Designing a minibinder against a Parcubacteria four-helix bundle

The binder covers a surface formed by the two ends of the target chain: a loop and helical stretch near the beginning, and the final helix with its tail. The target is a four-helix bundle protein from the Parcubacteria group, and the binder is a 65-residue protein with three helices. All structures and outcomes here are computed, not measured.

Target sequence: MVETKRKILNFTDLIAYKSSHSLVLKVYEFSKKFPADERFALTNQIRRAAISITSNIAEGFSRQTSNDKSHFYCMAKGSLTELESQLLISKDLGYLNITDHSSLGDLLKDTARLISGLIRSANNR

Starting binder: SEDEEIAAIAKSLAKALLPSIQSAEDVEALFKSVSLTDSFQLDILYSEIAFLQQMLAEQAEEEQQ

Predicted complex (target, then binder):
């Protein structure tokens, strides 16, 4: 018998979280190749922005009120936009090749669409 | 309106397919398998999947008395 419904019991069950988690892992992987003198500048900023996406999704999931959920999911969207800008800079500086930037861009787009759904769910109360 | 009809199709698809989706990659594969190429429909599909997951999570919390 094939189970036809999945339960969502923890933030790790959210596809939005899974997508943002994958994004964090790719950001860490690709930023390893950034110049050493960026370690406490661009590299640090990019990694913080990526982690903030996952952190804010997890926090929004755990909050009880519509306003709290919306606040954290909107902060996740803000961090995603910040990361998008930083990845564009990374490409234009030559730290991130076109293929890797495109791959991250696809995952950014997926994650943004999923976060928009979470924001809508928080506002539909 | 035409946008509302396109959105309704994407929302119906999300509801039907939610039990089969484990990752964002499943959503993209599914979108391609039904020959949808409209980015507006894809945006709605992803968004609706996330919306429905959050609604399911809230139902589960209410049932966990």
């Amino acid at each position: 018998m094939v189970e036809t419904k999945r339960k969502i019991l923890n933030f790790t069950d959210l596809i939005a979280y899974k997508s943002s988690h994958s994004l964090v892992l790719k950001v860490y992987e690709f930023s390893k190749k950034f110049p050493a003198d960026e370690r406490f500048a661009l590299t640090n900023q990019i990694r913080r922005a990526a982690i903030s996406i996952t952190s804010n999704i997890a926090e929004g999931f755990s909050r009880q009120t519509s306003n709290d959920k919306s606040h954290f999911y909107c902060m996740a969207k803000g961090s995603l936009t910040e990361l998008e800008s930083q990845l564009l800079i990374s490409k234009d500086l030559g730290y991130l090749n076109i293929t890797d930037h495109s791959s991250l861009g696809d995952l950014l787009k997926d994650t943004a669409r999923l976060i928009s759904g979470l924001i809508r769910s928080a506002n539909n109360r | 309106s035409e946008d509302e009809e396109i959105a309704a199709i994407a929302k119906s698809l999300a509801k039907a397919l939610l039990p089969s989706i484990q990752s964002a990659e499943d959503v993209e594969a599914l979108f391609k398998s039904v020959s949808l190429t409209d980015s507006f429909q894809l945006d709605i599909l992803y968004s609706e999947i996330a919306f429905l997951q959050q609604m399911l999570a809230e139902q589960a919390e209410e049932e966990q008395q």

Every swap is made in the binder. Each variant is compared with the template, the best design so far, which is at first the starting binder.

What happens with Q22L and K32N together? The variant is far less likely to bind, by the model. In the template, loop residue Q22 makes a backbone hydrogen bond to target K18, while K32 in helix 2 has no lasting contact. The variant cannot be placed reliably on the target, so there are no new contacts to explain the loss.

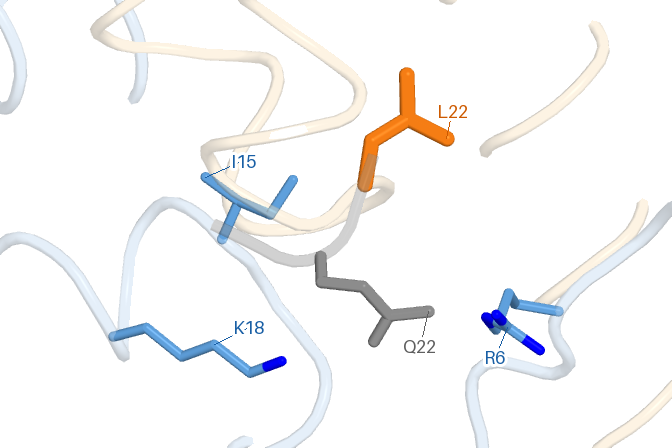
Q22L is laid onto the earlier pose near target R6, I15 and K18, with the old side chain gray, the new one orange and target residues blue. Each close-up shows one of several predicted models, with close polar atoms joined by dashes; the discussion ignores those that don't recur across predictions.

How do P19A and Q22V fare? They come out far behind in the prediction, again without a dependable pose. P19 in helix 1 makes no regular contact, but proline restricts the backbone and may help shape the following loop. A greasy side chain at 22 may also be unwelcome, though neither swap is tested alone.

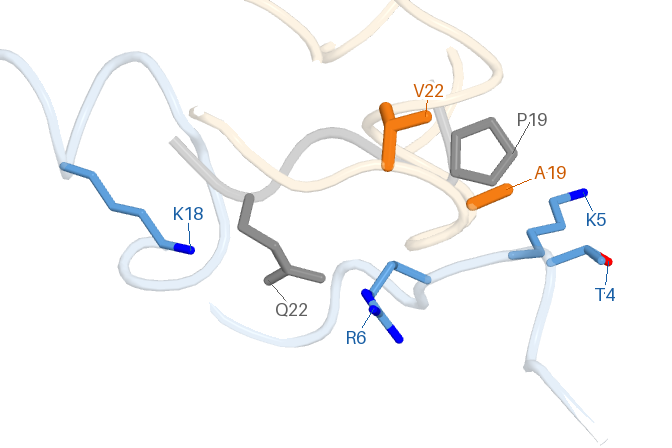
Q22V and P19A are laid onto the earlier pose beside target T4, K5, R6 and K18.

What about Q53H with A57L, both in helix 3? The pair is predicted to impair binding severely. Q53 rests against target I8, L14 and I15 and hydrogen-bonds to the backbone of D13 and I15, while A57 fits against target I8 and F61. The variant finds no convincing position, perhaps because a rigid ring or a larger leucine crowds this close fit.

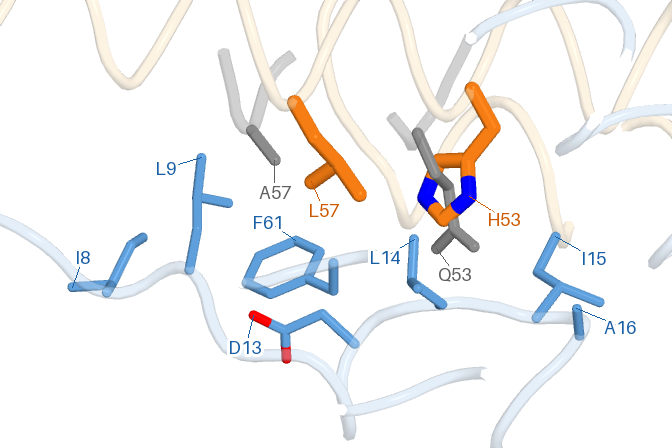
Q53H and A57L appear with target residues including I8, D13, L14, I15 and F61.

Do E48K and M55Q, also in helix 3, make a difference? They are predicted to be very harmful. In the template, E48 forms a salt bridge with target R120 and M55 leans on target S121. The variant's placement is uncertain. Lysine could repel the arginine, or glutamine could pack less well than methionine.

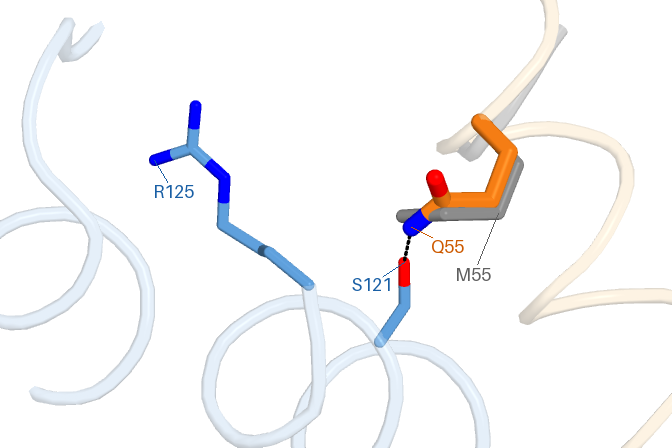
M55Q is shown beside target S121 and R125.

Where do S23D and Q53E leave the design? It comes out ahead in the prediction, and this variant becomes the template. Loop residue S23 only grazes target I15, and D23 has no persistent contact. E53 keeps the packing on target I8, L14 and I15 and the hydrogen bond to the I15 backbone, but loses the one to D13. Glutamate preserves glutamine's shape, and added negative charge may suit the basic residues nearby, though these contacts do not account for the gain.

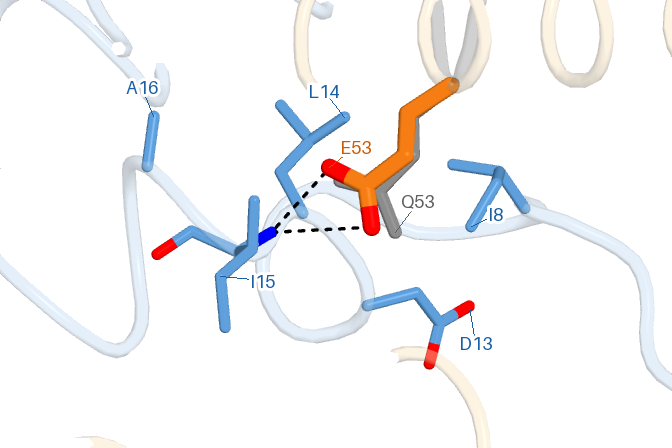
Q53E is shown among target I8, D13, L14, I15 and A16.

What follows from shortening two side chains with Q22N and E61D? The variant is less likely to bind, by the model. Q22 just brushes target R6 and K18 in this template, whereas N22 makes a backbone hydrogen bond to K18. Position 61 in helix 3 stays clear of the target either way. The contacts leave the decline unexplained, although aspartate generally favors a helix less than glutamate does.

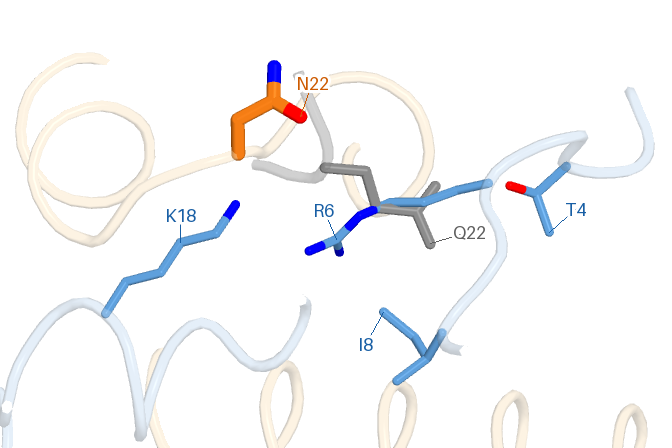
Q22N appears near target T4, R6, I8 and K18.

What is the effect of F31Y and L45F? Together they are predicted to improve binding greatly, and both enter the template. F31 in helix 2 lies against target S19, D110 and L114, yet Y31 holds no steady contact in this model, and neither residue at 45 in helix 3 does. Elsewhere, binder D23 gains a salt bridge with target K18 and A24 meets target S19, while L42 eases away from target R113. The new rings may alter how the binder's helices sit together, but the credit cannot be divided.

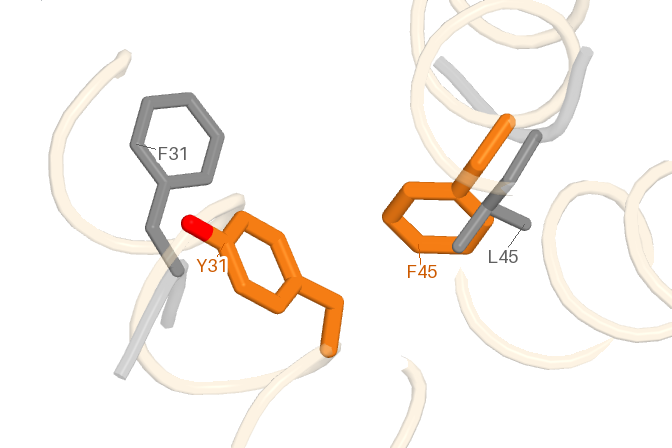
F31Y and L45F are shown with the old binder laid onto the new pose and no target residue close enough to draw.

How does L42Q do on its own? It falls far behind in the prediction. L42 in helix 3 hardly reaches target R113, while Q42 both packs against it and hydrogen-bonds to it. Added contact is therefore no guarantee of a better design. Leucine's hydrophobic side chain may be needed to support the binder's own fold.

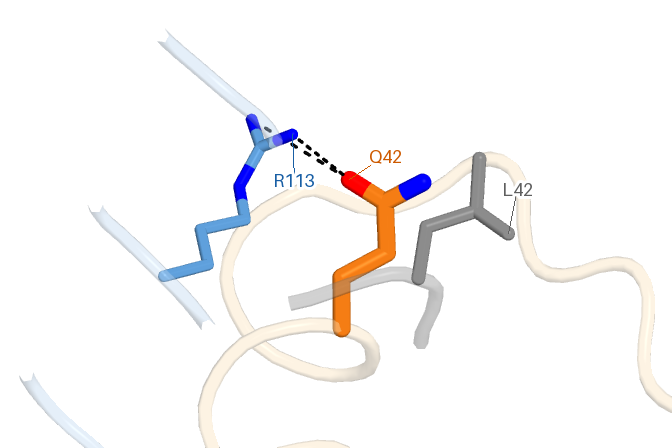
L42Q is shown next to target R113.

What comes of A24I with E53V? The model finds this variant much less likely to bind and gives it no trustworthy pose. A24 in helix 2 sits against target S19. E53 now has a salt bridge with target R6, alongside its packing and its hydrogen bond to the I15 backbone. Valine's side chain can make neither polar interaction, and isoleucine may be too bulky at 24, so either could be responsible.

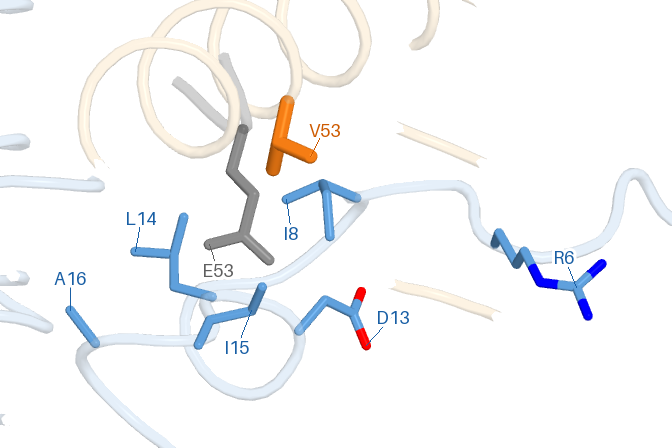
E53V appears with target R6, I8, D13, L14, I15 and A16.

What if D23S restores the original serine? The swap is predicted to be harmless but brings no gain, so the template keeps D23. The salt bridge with target K18 gives way to a faint touch on target I15. That bridge seems dispensable, which hints that Q53E mattered more in the earlier pair, although the template has changed since.

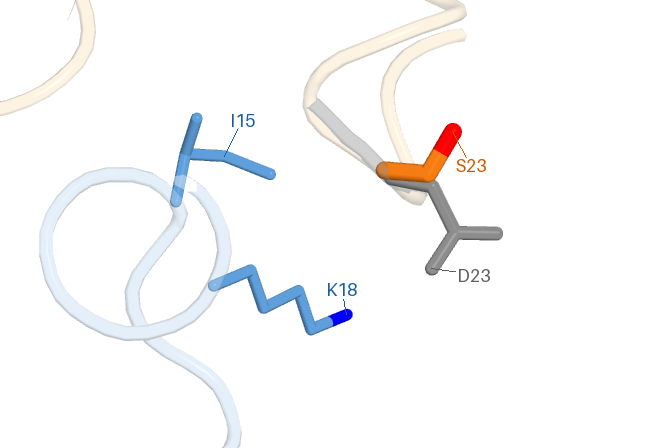
D23S is shown beside target I15 and K18.

How does the design respond to F51Q in helix 3? Predicted binding is badly impaired. F51 lies across target R120, S121 and N124, while Q51 contacts G117, R120 and S121. Binder S47 also loses its hydrogen bond to the backbone of target G117, and E48 its salt bridge with R120. A broad aromatic ring probably covers this stretch of helix better than a flexible amide, and steadies its neighbors.

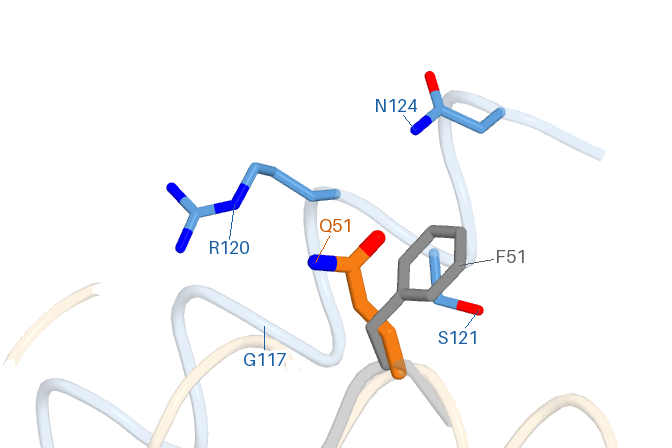
F51Q is shown against target G117, R120, S121 and N124.

And A50G with L52F, on either side of that ring? This pair is predicted to be strongly harmful. A50 nestles against target L114, G117 and L118, which G50 scarcely reaches, and F52 loses the contact L52 has with target V2. Binder I49 gains packing on target I15 and L114, but F51 leaves N124, and S47 trades its bond to G117 for one to R120. Glycine may leave a gap and loosen the helix, though L52F could share the blame.

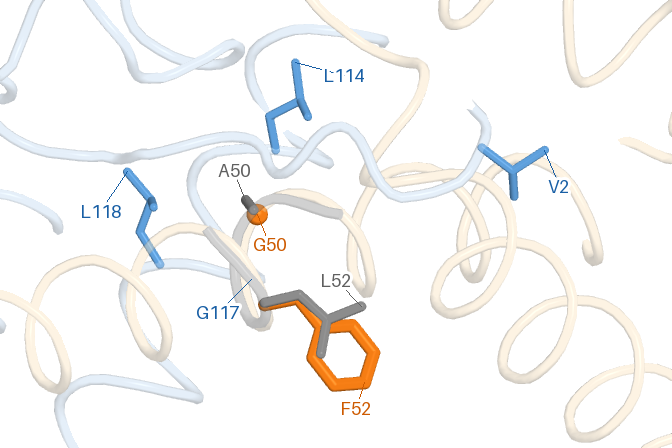
A50G and L52F appear with target V2, L114, G117 and L118.

What do L18F and A24Y bring? The variant comes out far behind in the prediction. Binder L18 in helix 1 only skims target V2 and R6, and A24 rests on target S19. With the two rings, the model settles on no reliable arrangement. This is another loss involving a larger residue at 24, which suggests limited room there without isolating the cause.

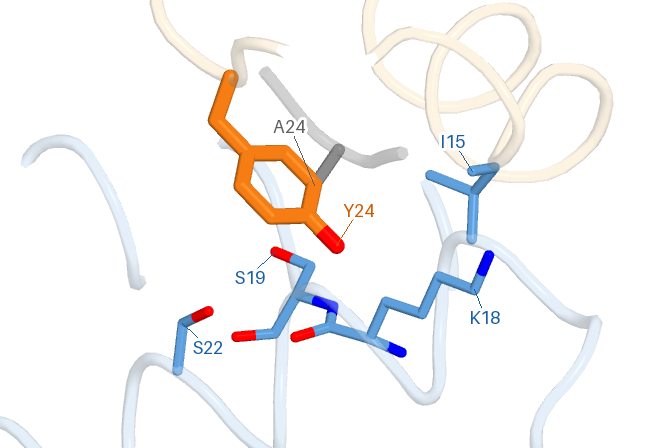
A24Y is laid onto the earlier pose near target I15, K18, S19 and S22.

What does E48A do by itself? It is predicted to be helpful and is carried into the template. The salt bridge from 48 to target R120 disappears, and the binder shifts. Helix 1 now meets R120, with D3 forming a salt bridge and I6 and A7 packing against it, while binder I21 and Q22 give up contacts with target R6, I15 and K18. Alanine may make room for this arrangement. It also suggests that losing the bridge is not what hurt the earlier E48K variant.

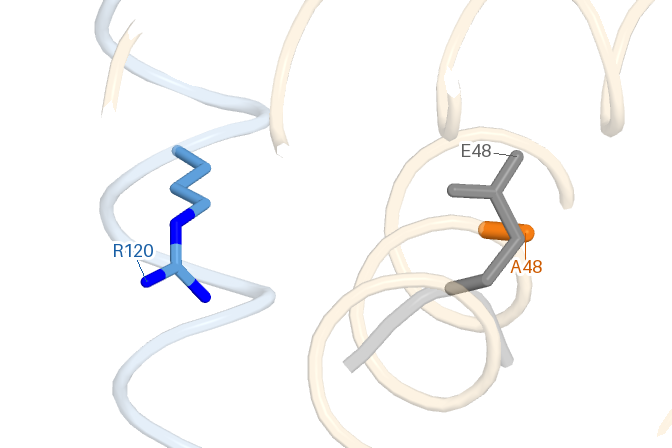
E48A is shown beside target R120.

How does V27F in helix 2 turn out? It is less likely to bind, by the model. V27 has only a glancing contact with target I15, and F27 packs against it. However, binder A24 loses its contact with target D13, and E28 its contact with I15. The ring may gain its place by displacing its neighbors.

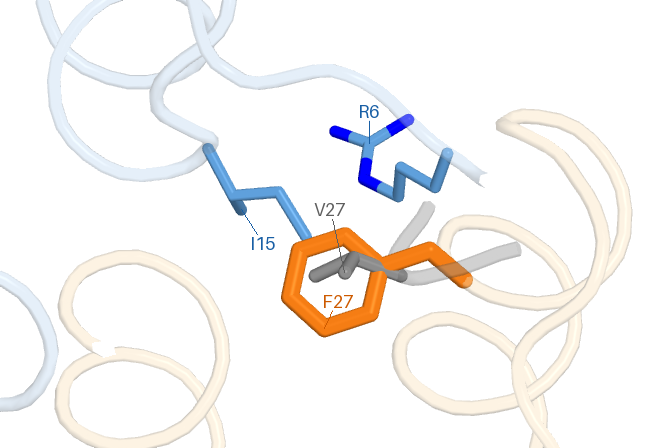
V27F appears near target R6 and I15.

What happens when S39E and F51D add two acids to helix 3? They are predicted to impair binding sharply. Position 39 exchanges a hydrogen bond with target R113 for a salt bridge, while D51 replaces the ring's packing on target R120, S121 and N124 with a hydrogen bond to S121. The binder shifts, regaining loop contacts with target R6 and K18, but helix 1 leaves R120 and binder E28 approaches the like-charged target D110. Given F51Q, losing the ring is the likelier cause, though S39E is not tested separately.

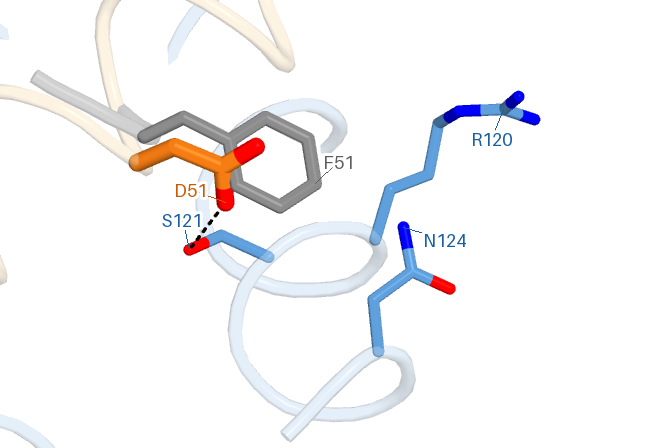
F51D is shown with target R120, S121 and N124.

The best design overall carries S23D, F31Y, L45F, E48A and Q53E. It comes out far ahead of the starting binder in the prediction, with a confidently modelled interface.

Final binder: SEDEEIAAIAKSLAKALLPSIQDAEDVEALYKSVSLTDSFQLDIFYSAIAFLEQMLAEQAEEEQQ

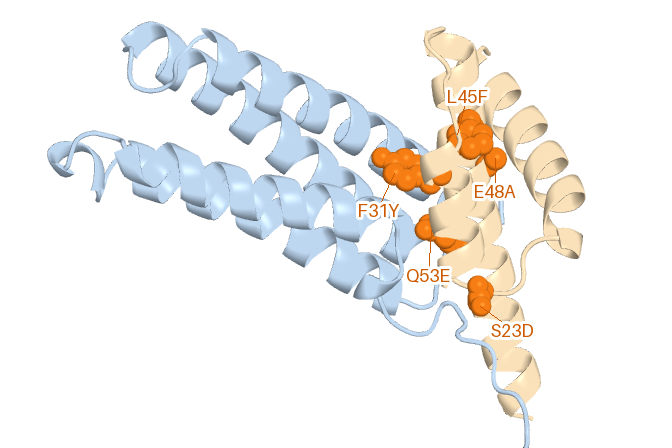
The final complex shows the target in pale blue and the binder in pale orange, with side chains that differ from the start as orange spheres.

For this target, the predictions favor an interface carried by binder helix 3. Along the target's final helix, that means aromatic Y46 against D110, R113 and L114, a small alanine at 50 against G117 and L118, and an aromatic ring at 51 across R120, S121 and N124. Hydrophobic leucine is preferred to glutamine at 42. At the target's other end, binder E53 packs on I8 and L14 and bonds to the I15 backbone, with small A57 beside I8.

Binder acids D3, E28, D43, E58 and E63 pair with target R120, K18, R113, R125 and K7, respectively, though none is tested directly. Alanine is favored at 48, apparently letting helix 1 reach R120. Y31 and F45 are favored as a pair, with Y31 resting on target I15 and L114 in the final model.

The predictions argue against polar replacements at 42 and 51 and a bulky ring at 27. Less firmly, because those swaps come in pairs, they discourage glycine at 50, bulk at 24 or 57, histidine or valine at 53, lysine at 48 and replacing Q22. An extra contact or salt bridge alone is a poor reason to expect better binding.